Biochemist: Which surface does this antibody Fv cover on its target, a HicB family antitoxin from a Pleurocapsales type II toxin-antitoxin system?

The target is: MDSLKYKIVIQWSNEDNCFLVSLPDFADEQQWVTHGETYQEALENAIEVMDILVEIYQEKGKALPVANTLYNSVA

The starting Fv is: VH: EVKLLESGPGLVQPSQTLSLTCTVSGFSLTDYGVSWVRQPPGKGLEWIAAILSKGHKHYNSALKSRLSINRDTSKSQVFLKMNSLQTEDTAIYFCTRYSLRDAMDYWGPGTMVTVSS VL: DIQMTQSPPSLSASLGDKVTITCQASQDLFGLFAWYQQKPGKAPRQLIRYTDTLELGTPSRFSGSGSGRDFSFSISNVASEDIASYYCLQTLNRPTFGAGTKLEIK

Predicted structure:
Amino acid sequence: MDSLKYKIVIQWSNEDNCFLVSLPDFADEQQWVTHGETYQEALENAIEVMDILVEIYQEKGKALPVANTLYNSVA
Amino acid sequence: EVKLLESGPGLVQPSQTLSLTCTVSGFSLTDYGVSWVRQPPGKGLEWIAAILSKGHKHYNSALKSRLSINRDTSKSQVFLKMNSLQTEDTAIYFCTRYSLRDAMDYWGPGTMVTVSS
Amino acid sequence: DIQMTQSPPSLSASLGDKVTITCQASQDLFGLFAWYQQKPGKAPRQLIRYTDTLELGTPSRFSGSGSGRDFSFSISNVASEDIASYYCLQTLNRPTFGAGTKLEIK
């Protein structure tokens, strides 16, 4: 639990005129969980939401999503 | 004890800029954010803007082009400006303590803003 | 933006009834959801945070539940002091209130 290794996707939205963020390990990639006016702000907001979601899962006794990393099959 | 208090002009004219101040005590602005919520007479609650504990700013999408939120953490104050006022901006304006996790757990008493010629 | 659909817009109850108010979000909120009571001329009061966690001082006859995008708020044993408007709020992304429900006691 020293670091979170979940995916963060940041994409520009012409409709919203900002960057939208999804956390694909927690929800469908097209479900936007936060946003930002710059890449930096969007990333910082994404980390804040991710930390809160992990806390909620732990408090409710739910298993955390398995992080889908580049080499999950190798220890 | 957590307290929030709004202050503002009361009566303003159309096309002018609204300036509101929220003065807080009992918590640090670096620990909790502040949001602004308005309520037109007889209507529901509408979130306007927030400044989070790390200083990130969020605005209601429909109002974004007219809004500016800032803070002075050393004075425990949060400032909201709204440009190009219209009569439809007449409402009670509340400031609230805010975070994604705690929601809006403490509210000020609100200040009435009337936009009229 | 996240849309919030709160139902019903108003309801009338007798003392002692159980009433239920619902909110549906346009996406999963992961429980980042709260309920507010507002009496005329007063600021709203937060009753419930985290979908189902009662605030200190909220009577136990109030309850919240829900998951994903569907949330409910109930008052069991409705009392005259429960006359108010009730609002839901999501705080995941750009906080959004429901339209409100006005509760009257007949």
């Amino acid at each position: 639990m020293d670091s979170l290794k979940y995916k963060i996707v940041i994409q520009w939205s012409n409709e919203d005129n900002c960057f939208l963020v999804s956390l694909p390990d927690f929800a469908d990639e097209q479900q936007w969980v936060t946003h930002g006016e710059t890449y930096q702000e969007a990333l910082e907001n994404a980390i804040e939401v991710m930390d809160i979601l992990v806390e909620i899962y732990q408090e409710k006794g739910k298993a955390l999503p398995v992080a889908n990393t580049l080499y999950n099959s190798v220890a | 004890e957590v307290k929030l208090l709004e202050s503002g002009p009361g009566l303003v004219q159309p096309s002018q800029t609204l300036s509101l101040t929220c003065t807080v005590s009992g918590f640090s602005l670096t620990d909790y954010g502040v949001s602004w919520v308005r309520q037109p007479p007889g209507k529901g609650l509408e979130w306007i803007a927030a400044i989070l504990s790390k200083g990130h700013k969020h605005y209601n999408s429909a109002l974004k082009s007219r809004l500016s939120i800032n803070r002075d953490t050393s004075k425990s104050q949060v400032f909201l400006k709204m440009n190009s006022l219209q009569t439809e901006d007449t409402a009670i304006y509340f400031c609230t303590r805010y975070s994604l996790r705690d929601a809006m757990d403490y509210w000020g008493p609100g200040t009435m803003v009337t936009v009229s010629s | 933006d996240i849309q919030m659909t709160q139902s019903p817009p108003s309801l009338s109850a007798s003392l002692g009834d159980k009433v239920t108010i619902t909110c549906q979000a346009s996406q999963d909120l992961f429980g980042l959801f709260a309920w507010y009571q507002q009496k005329p001329g007063k600021a709203p009061r937060q009753l419930i945070r985290y979908t189902d966690t009662l605030e200190l001082g909220t009577p136990s006859r109030f309850s919240g539940s829900g998951s994903g995008r569907d949330f409910s708020f109930s008052i069991s044993n409705v009392a005259s002091e429960d006359i108010a408007s009730y609002y839901c709020l999501q705080t995941l992304n750009r906080p959004t209130f429901g339209a409100g429900t006005k509760l009257e006691i007949k």

Structural biologist: It covers a helix bearing hydrophobic I52, L53 and I56 among several glutamates, plus the strand from V33 to H35 and nearby loops. Target residues have no prefix, H: and L: mark the heavy and light chains, and numbering is sequential along each chain. All structures and outcomes here are computed predictions, untested by experiment.

Biochemist: What does L:D28->E do in CDR-L1?

Structural biologist: It is predicted to bind about equally well. Aspartate only grazes Q31, while glutamate hydrogen-bonds to it through the binder's backbone, with no evident benefit. The start remains our working design.

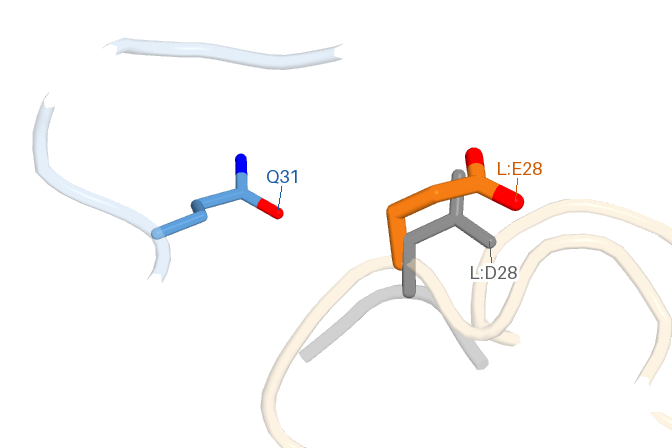
L:D28->E beside target Q31, with the old side chain gray, the new one orange and the target blue. Dashes in these pictures mark polar contacts in a single prediction; a bond that most other predictions lack is treated as absent in the text.

Biochemist: And L:L32->F/L:R94->K, in CDR-L1 and CDR-L3?

Structural biologist: The prediction is level, so neither is kept. Phenylalanine extends leucine's contact with I56 to I52 and L53, and lysine lies against H35 as arginine does. A lost hydrogen bond between H:H56 and N45 may offset the extra packing.

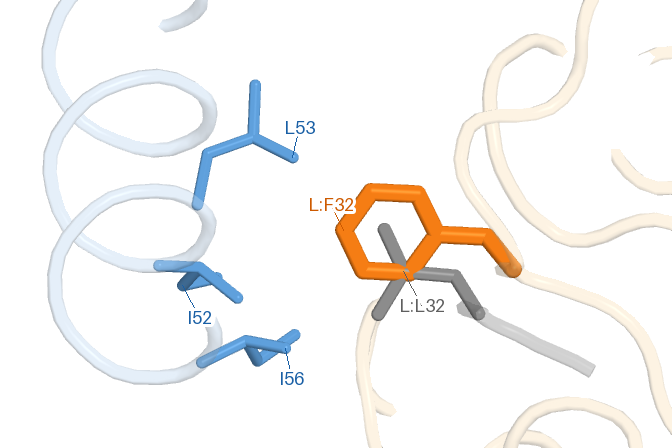
L:L32->F with target I52, L53 and I56.

Biochemist: How about L:D28->N/L:R94->L?

Structural biologist: Predicted binding hardly changes, and the working design stands. Asparagine's backbone bonds to Q31, and leucine preserves the packing against H35, suggesting that arginine's charge is dispensable here. Elsewhere, packing grows while two heavy-chain hydrogen bonds disappear.

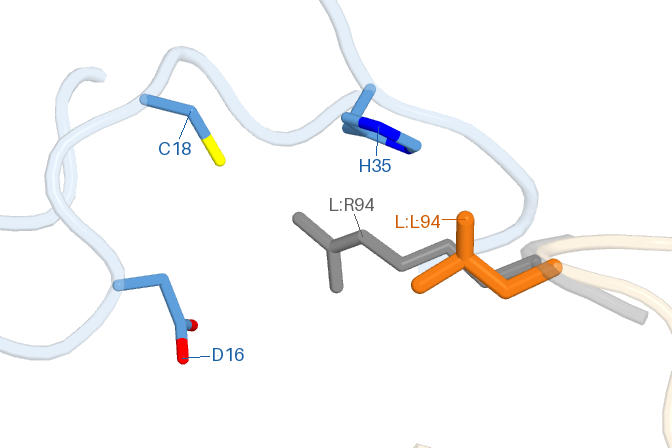
L:R94->L with target D16, C18 and H35.

Biochemist: What happens with H:R101->E/L:N93->I, in the two CDR3 loops?

Structural biologist: That mutant is predicted to bind more weakly. Arginine's salt bridges to E55 and E59 give way to a negative charge near E55. Isoleucine lies along W32, V33 and T34 but cannot make asparagine's hydrogen bond to H35. Either loss could matter.

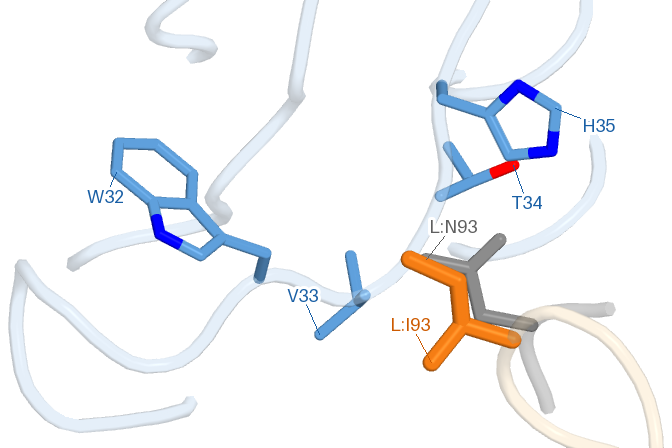
L:N93->I with target W32, V33, T34 and H35.

Biochemist: And L:D28->L/L:L92->W?

Structural biologist: It comes out far behind in the prediction, with no reliable placement on the target. Tryptophan may be too bulky where CDR-L3's leucine meets V33, but there are no trustworthy new contacts to separate the two substitutions.

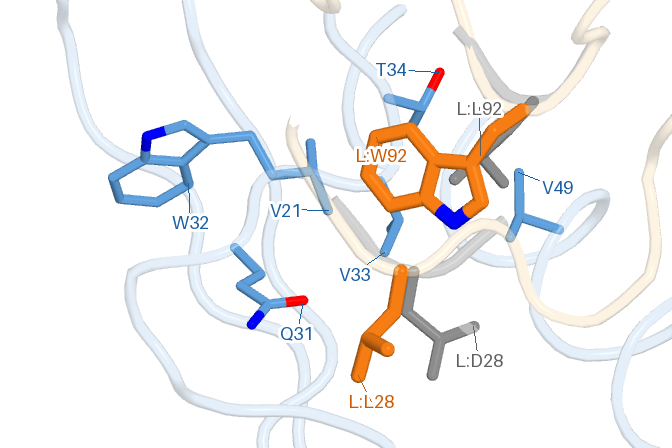
L:D28->L/L:L92->W laid onto the earlier pose, near target Q31, W32, V33 and V49.

Biochemist: What about H:L100->F alone, in CDR-H3?

Structural biologist: It is predicted to bind worse. Leucine rests against I52, whereas phenylalanine touches both I52 and E48. These contacts don't explain the drop.

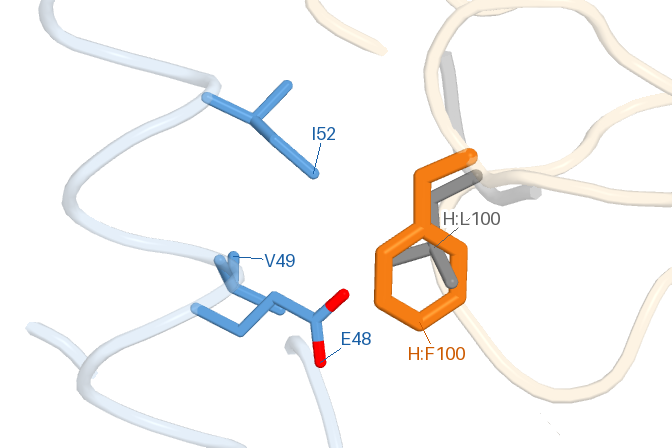
H:L100->F with target E48, V49 and I52.

Biochemist: Bringing in CDR-H2, how does H:L52->Y/L:D28->T fare?

Structural biologist: It is predicted to bind far more weakly, and no dependable complex emerges. The original residues only brush E48 and Q31, respectively. Tyrosine might crowd the helix, or branched threonine might distort CDR-L1, but both are guesses.

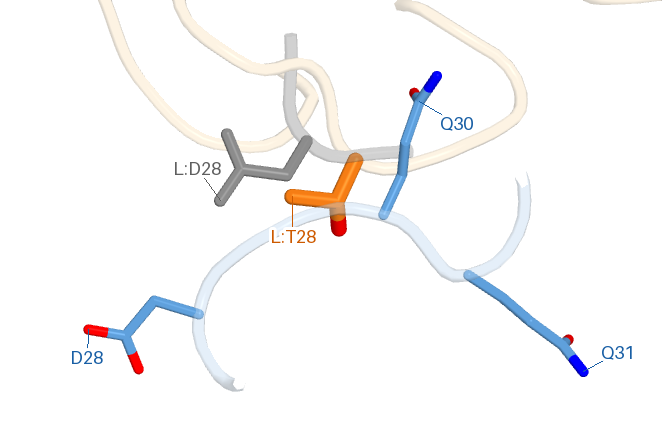
L:D28->T with the target's D28, Q30 and Q31.

Biochemist: And H:R101->F/L:L92->I?

Structural biologist: This comes out behind in the prediction. Isoleucine retains the V33 contact, but phenylalanine forfeits both salt bridges and merely skims E59. The H:H56 bond to N45 also goes. Losing the positive charge is a plausible cause, though it isn't isolated.

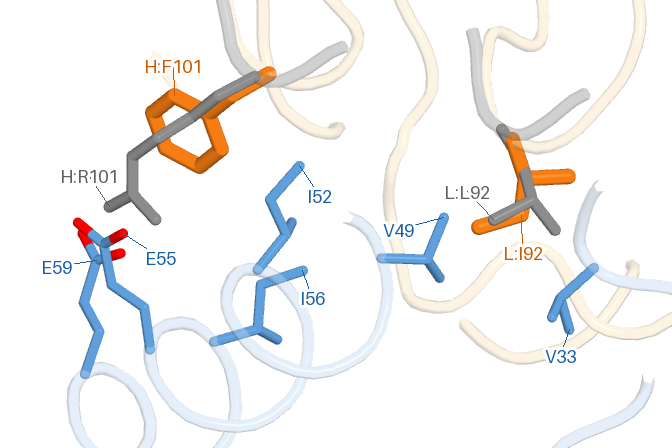
H:R101->F/L:L92->I with target residues including V33, E55 and E59.

Biochemist: In CDR-L2, what does L:Y50->T do?

Structural biologist: It is predicted to bind more tightly and becomes the working design. Tyrosine's packing against I56 is exchanged for a hydrogen bond from threonine's backbone to K60, although H:H56 loses its bond to N45. A smaller side chain may let the loop settle against the helix's end.

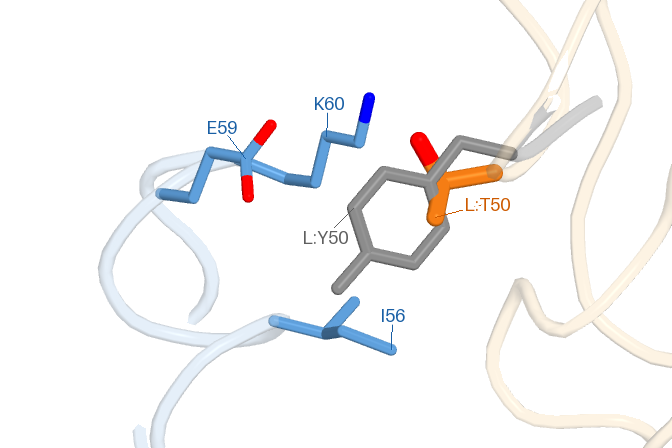
L:Y50->T with target I56, E59 and K60.

Biochemist: From there, what about L:L92->A/L:N93->S?

Structural biologist: That mutant is predicted to bind much worse. The shorter side chains scarcely reach the strand, giving up packing against V33 and T34 and the hydrogen bond to H35. H:R101 also loses its bridge to E55, so this part of CDR-L3 may steady the wider interface.

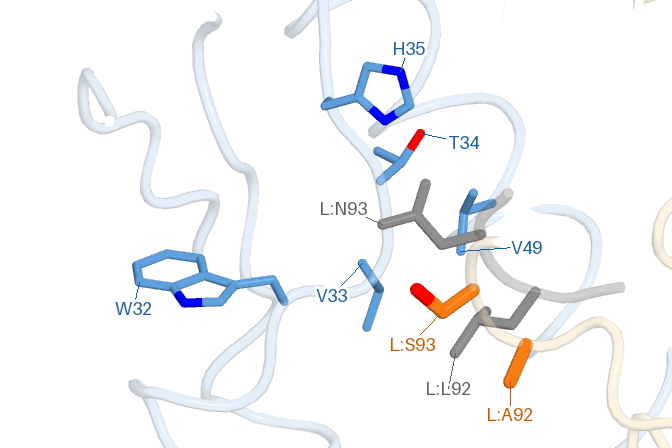
L:L92->A/L:N93->S with target W32, V33, T34, H35 and V49.

Biochemist: And L:G31->W/L:N93->D?

Structural biologist: It comes out ahead in the prediction, and both substitutions carry forward. Where CDR-L1's glycine has no steady contact, tryptophan spreads across I56, Y57, K60 and K62. Aspartate preserves asparagine's contacts with V33, T34 and H35. L:T50 and L:T53 gain hydrogen bonds to E59, the latter releasing K60. The new aromatic surface is a likely contributor, but neither substitution appears alone.

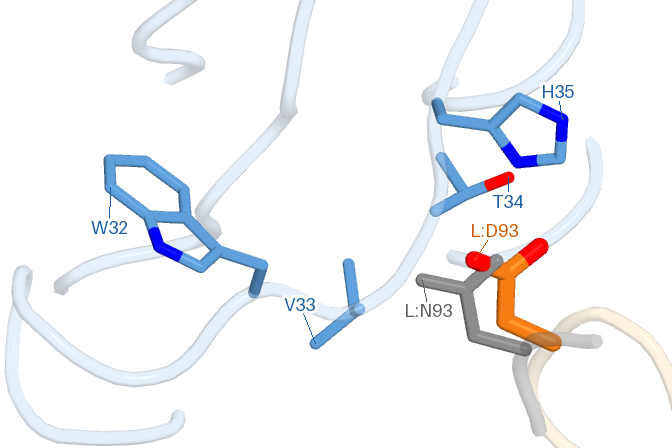
L:N93->D with target W32, V33, T34 and H35.

Biochemist: What comes of H:R101->H/L:D52->W?

Structural biologist: It is predicted to bind far more weakly, with no credible bound arrangement. It removes both the arginine that pairs with E55 and E59 and the CDR-L2 aspartate that pairs with K60. Mostly neutral histidine and bulky tryptophan probably cannot replace those charges.

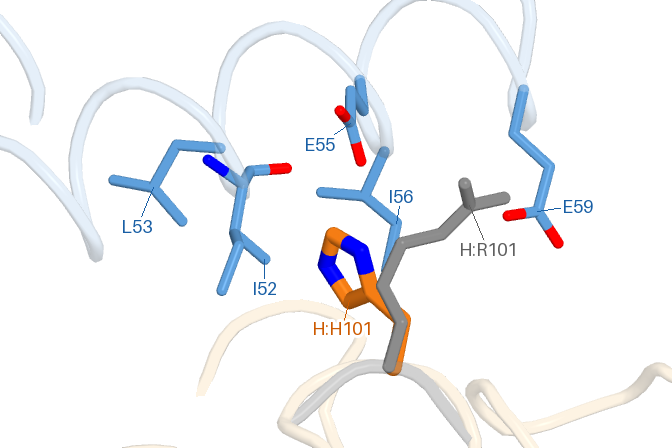
H:R101->H laid onto the earlier pose, near target I52, E55, I56 and E59.

Biochemist: How about H:L100->W/L:F30->H?

Structural biologist: It ties in the prediction and isn't adopted. Tryptophan adds E48 and V49 to the I52 contact. Histidine in CDR-L1 keeps F26 and L53, leaves A27 and hydrogen-bonds to Y57. The effects might cancel, but bulk alone is now a doubtful explanation for the H:L100->F result.

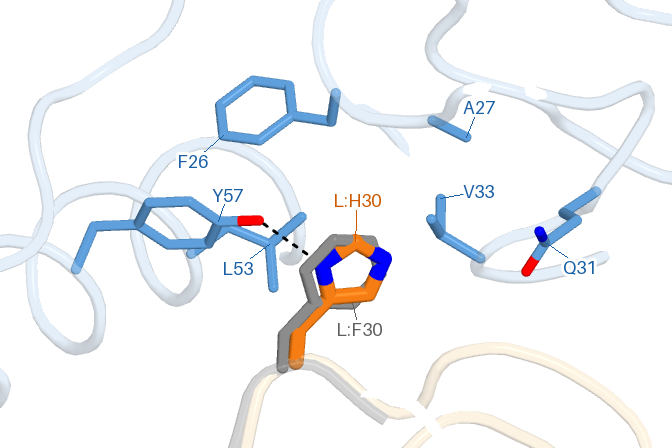
L:F30->H with target residues including F26, L53 and Y57.

Biochemist: And L:L32->S/L:T50->S?

Structural biologist: It falls far behind in the prediction. L:S32 loses leucine's hold on I52 and I56, while L:S50 retains only the backbone bond to K60, dropping I56 and E59. The Fv shifts, and CDR-L1 loses contacts with F26, Q31 and W32. The serines probably offer the helix too little hydrophobic surface.

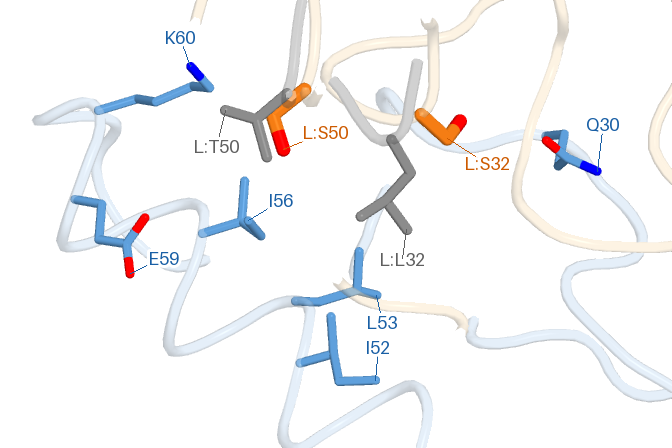
L:L32->S/L:T50->S with target Q30, I52, I56, E59 and K60.

Biochemist: What does H:H58->F/L:F33->L do?

Structural biologist: It is predicted to bind better, and both join the working design. Phenylalanine in CDR-H2 keeps histidine's contact with H35 and also reaches N45, to which H:H56 bonds again. Meanwhile L:T50 loses its side-chain bond to K60, and L:D52 sits near the like-charged E59. Neither L:F33 nor L:L33 steadily touches the target, so any contribution there is presumably indirect.

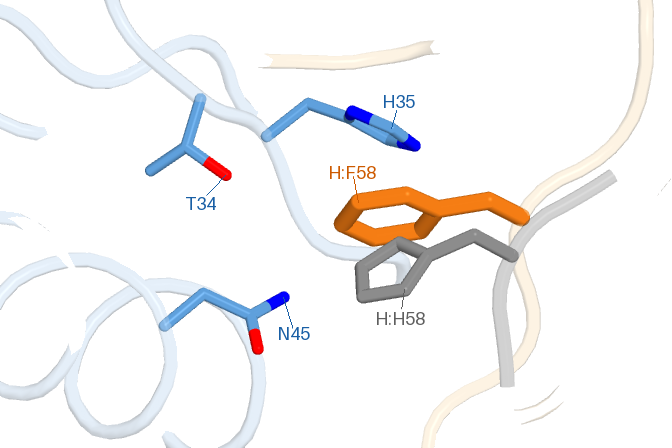
H:H58->F with target T34, H35 and N45.

Biochemist: And L:F30->Y/L:D52->E?

Structural biologist: Predicted binding is about the same, so neither is retained. Tyrosine keeps F26 and L53 but trades Y57 packing for hydrogen bonds to Q31 and the F26 backbone. Glutamate maintains the K60 salt bridge without crowding E59, and L:R69 pairs with E29. The added polar contacts bring no evident advantage.

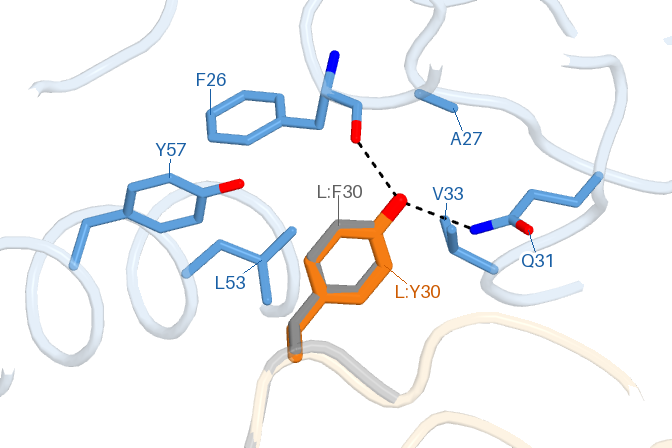
L:F30->Y with target F26, Q31, L53 and Y57.

Biochemist: Which design is best overall?

Structural biologist: The one carrying H:H58->F/L:G31->W/L:F33->L/L:Y50->T/L:N93->D, which is predicted to bind far better than the start, with a confidently modelled interface.

Its sequence is: VH: EVKLLESGPGLVQPSQTLSLTCTVSGFSLTDYGVSWVRQPPGKGLEWIAAILSKGHKFYNSALKSRLSINRDTSKSQVFLKMNSLQTEDTAIYFCTRYSLRDAMDYWGPGTMVTVSS VL: DIQMTQSPPSLSASLGDKVTITCQASQDLFWLLAWYQQKPGKAPRQLIRTTDTLELGTPSRFSGSGSGRDFSFSISNVASEDIASYYCLQTLDRPTFGAGTKLEIK

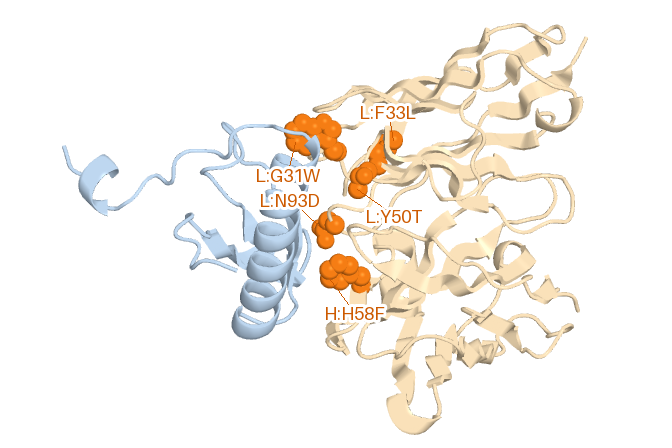
The whole final complex, with the target pale blue, the binder pale orange and the substituted side chains as orange spheres.

Biochemist: So what does this target want from a binder?

Structural biologist: The predictions favor hydrophobic cover for the helix: rings at L:30 and L:31, and leucines at L:32 and H:100. Around that patch, they favor arginine at H:101 for E55 and E59, an acid at L:52 for K60, and threonine over tyrosine at L:50. Along the strand, they favor a medium aliphatic residue at L:92, asparagine or aspartate at L:93 to bond with H35, and phenylalanine at H:58, at least alongside leucine at L:33.

They disfavor phenylalanine at H:100, and mutants that remove the H:101 charge, shrink L:92 and L:93 together, or put serines at L:32 and L:50. Large aromatics at L:92 or H:52 also look risky. Most of these preferences come from paired substitutions, so the predictions support the combinations more firmly than any single residue.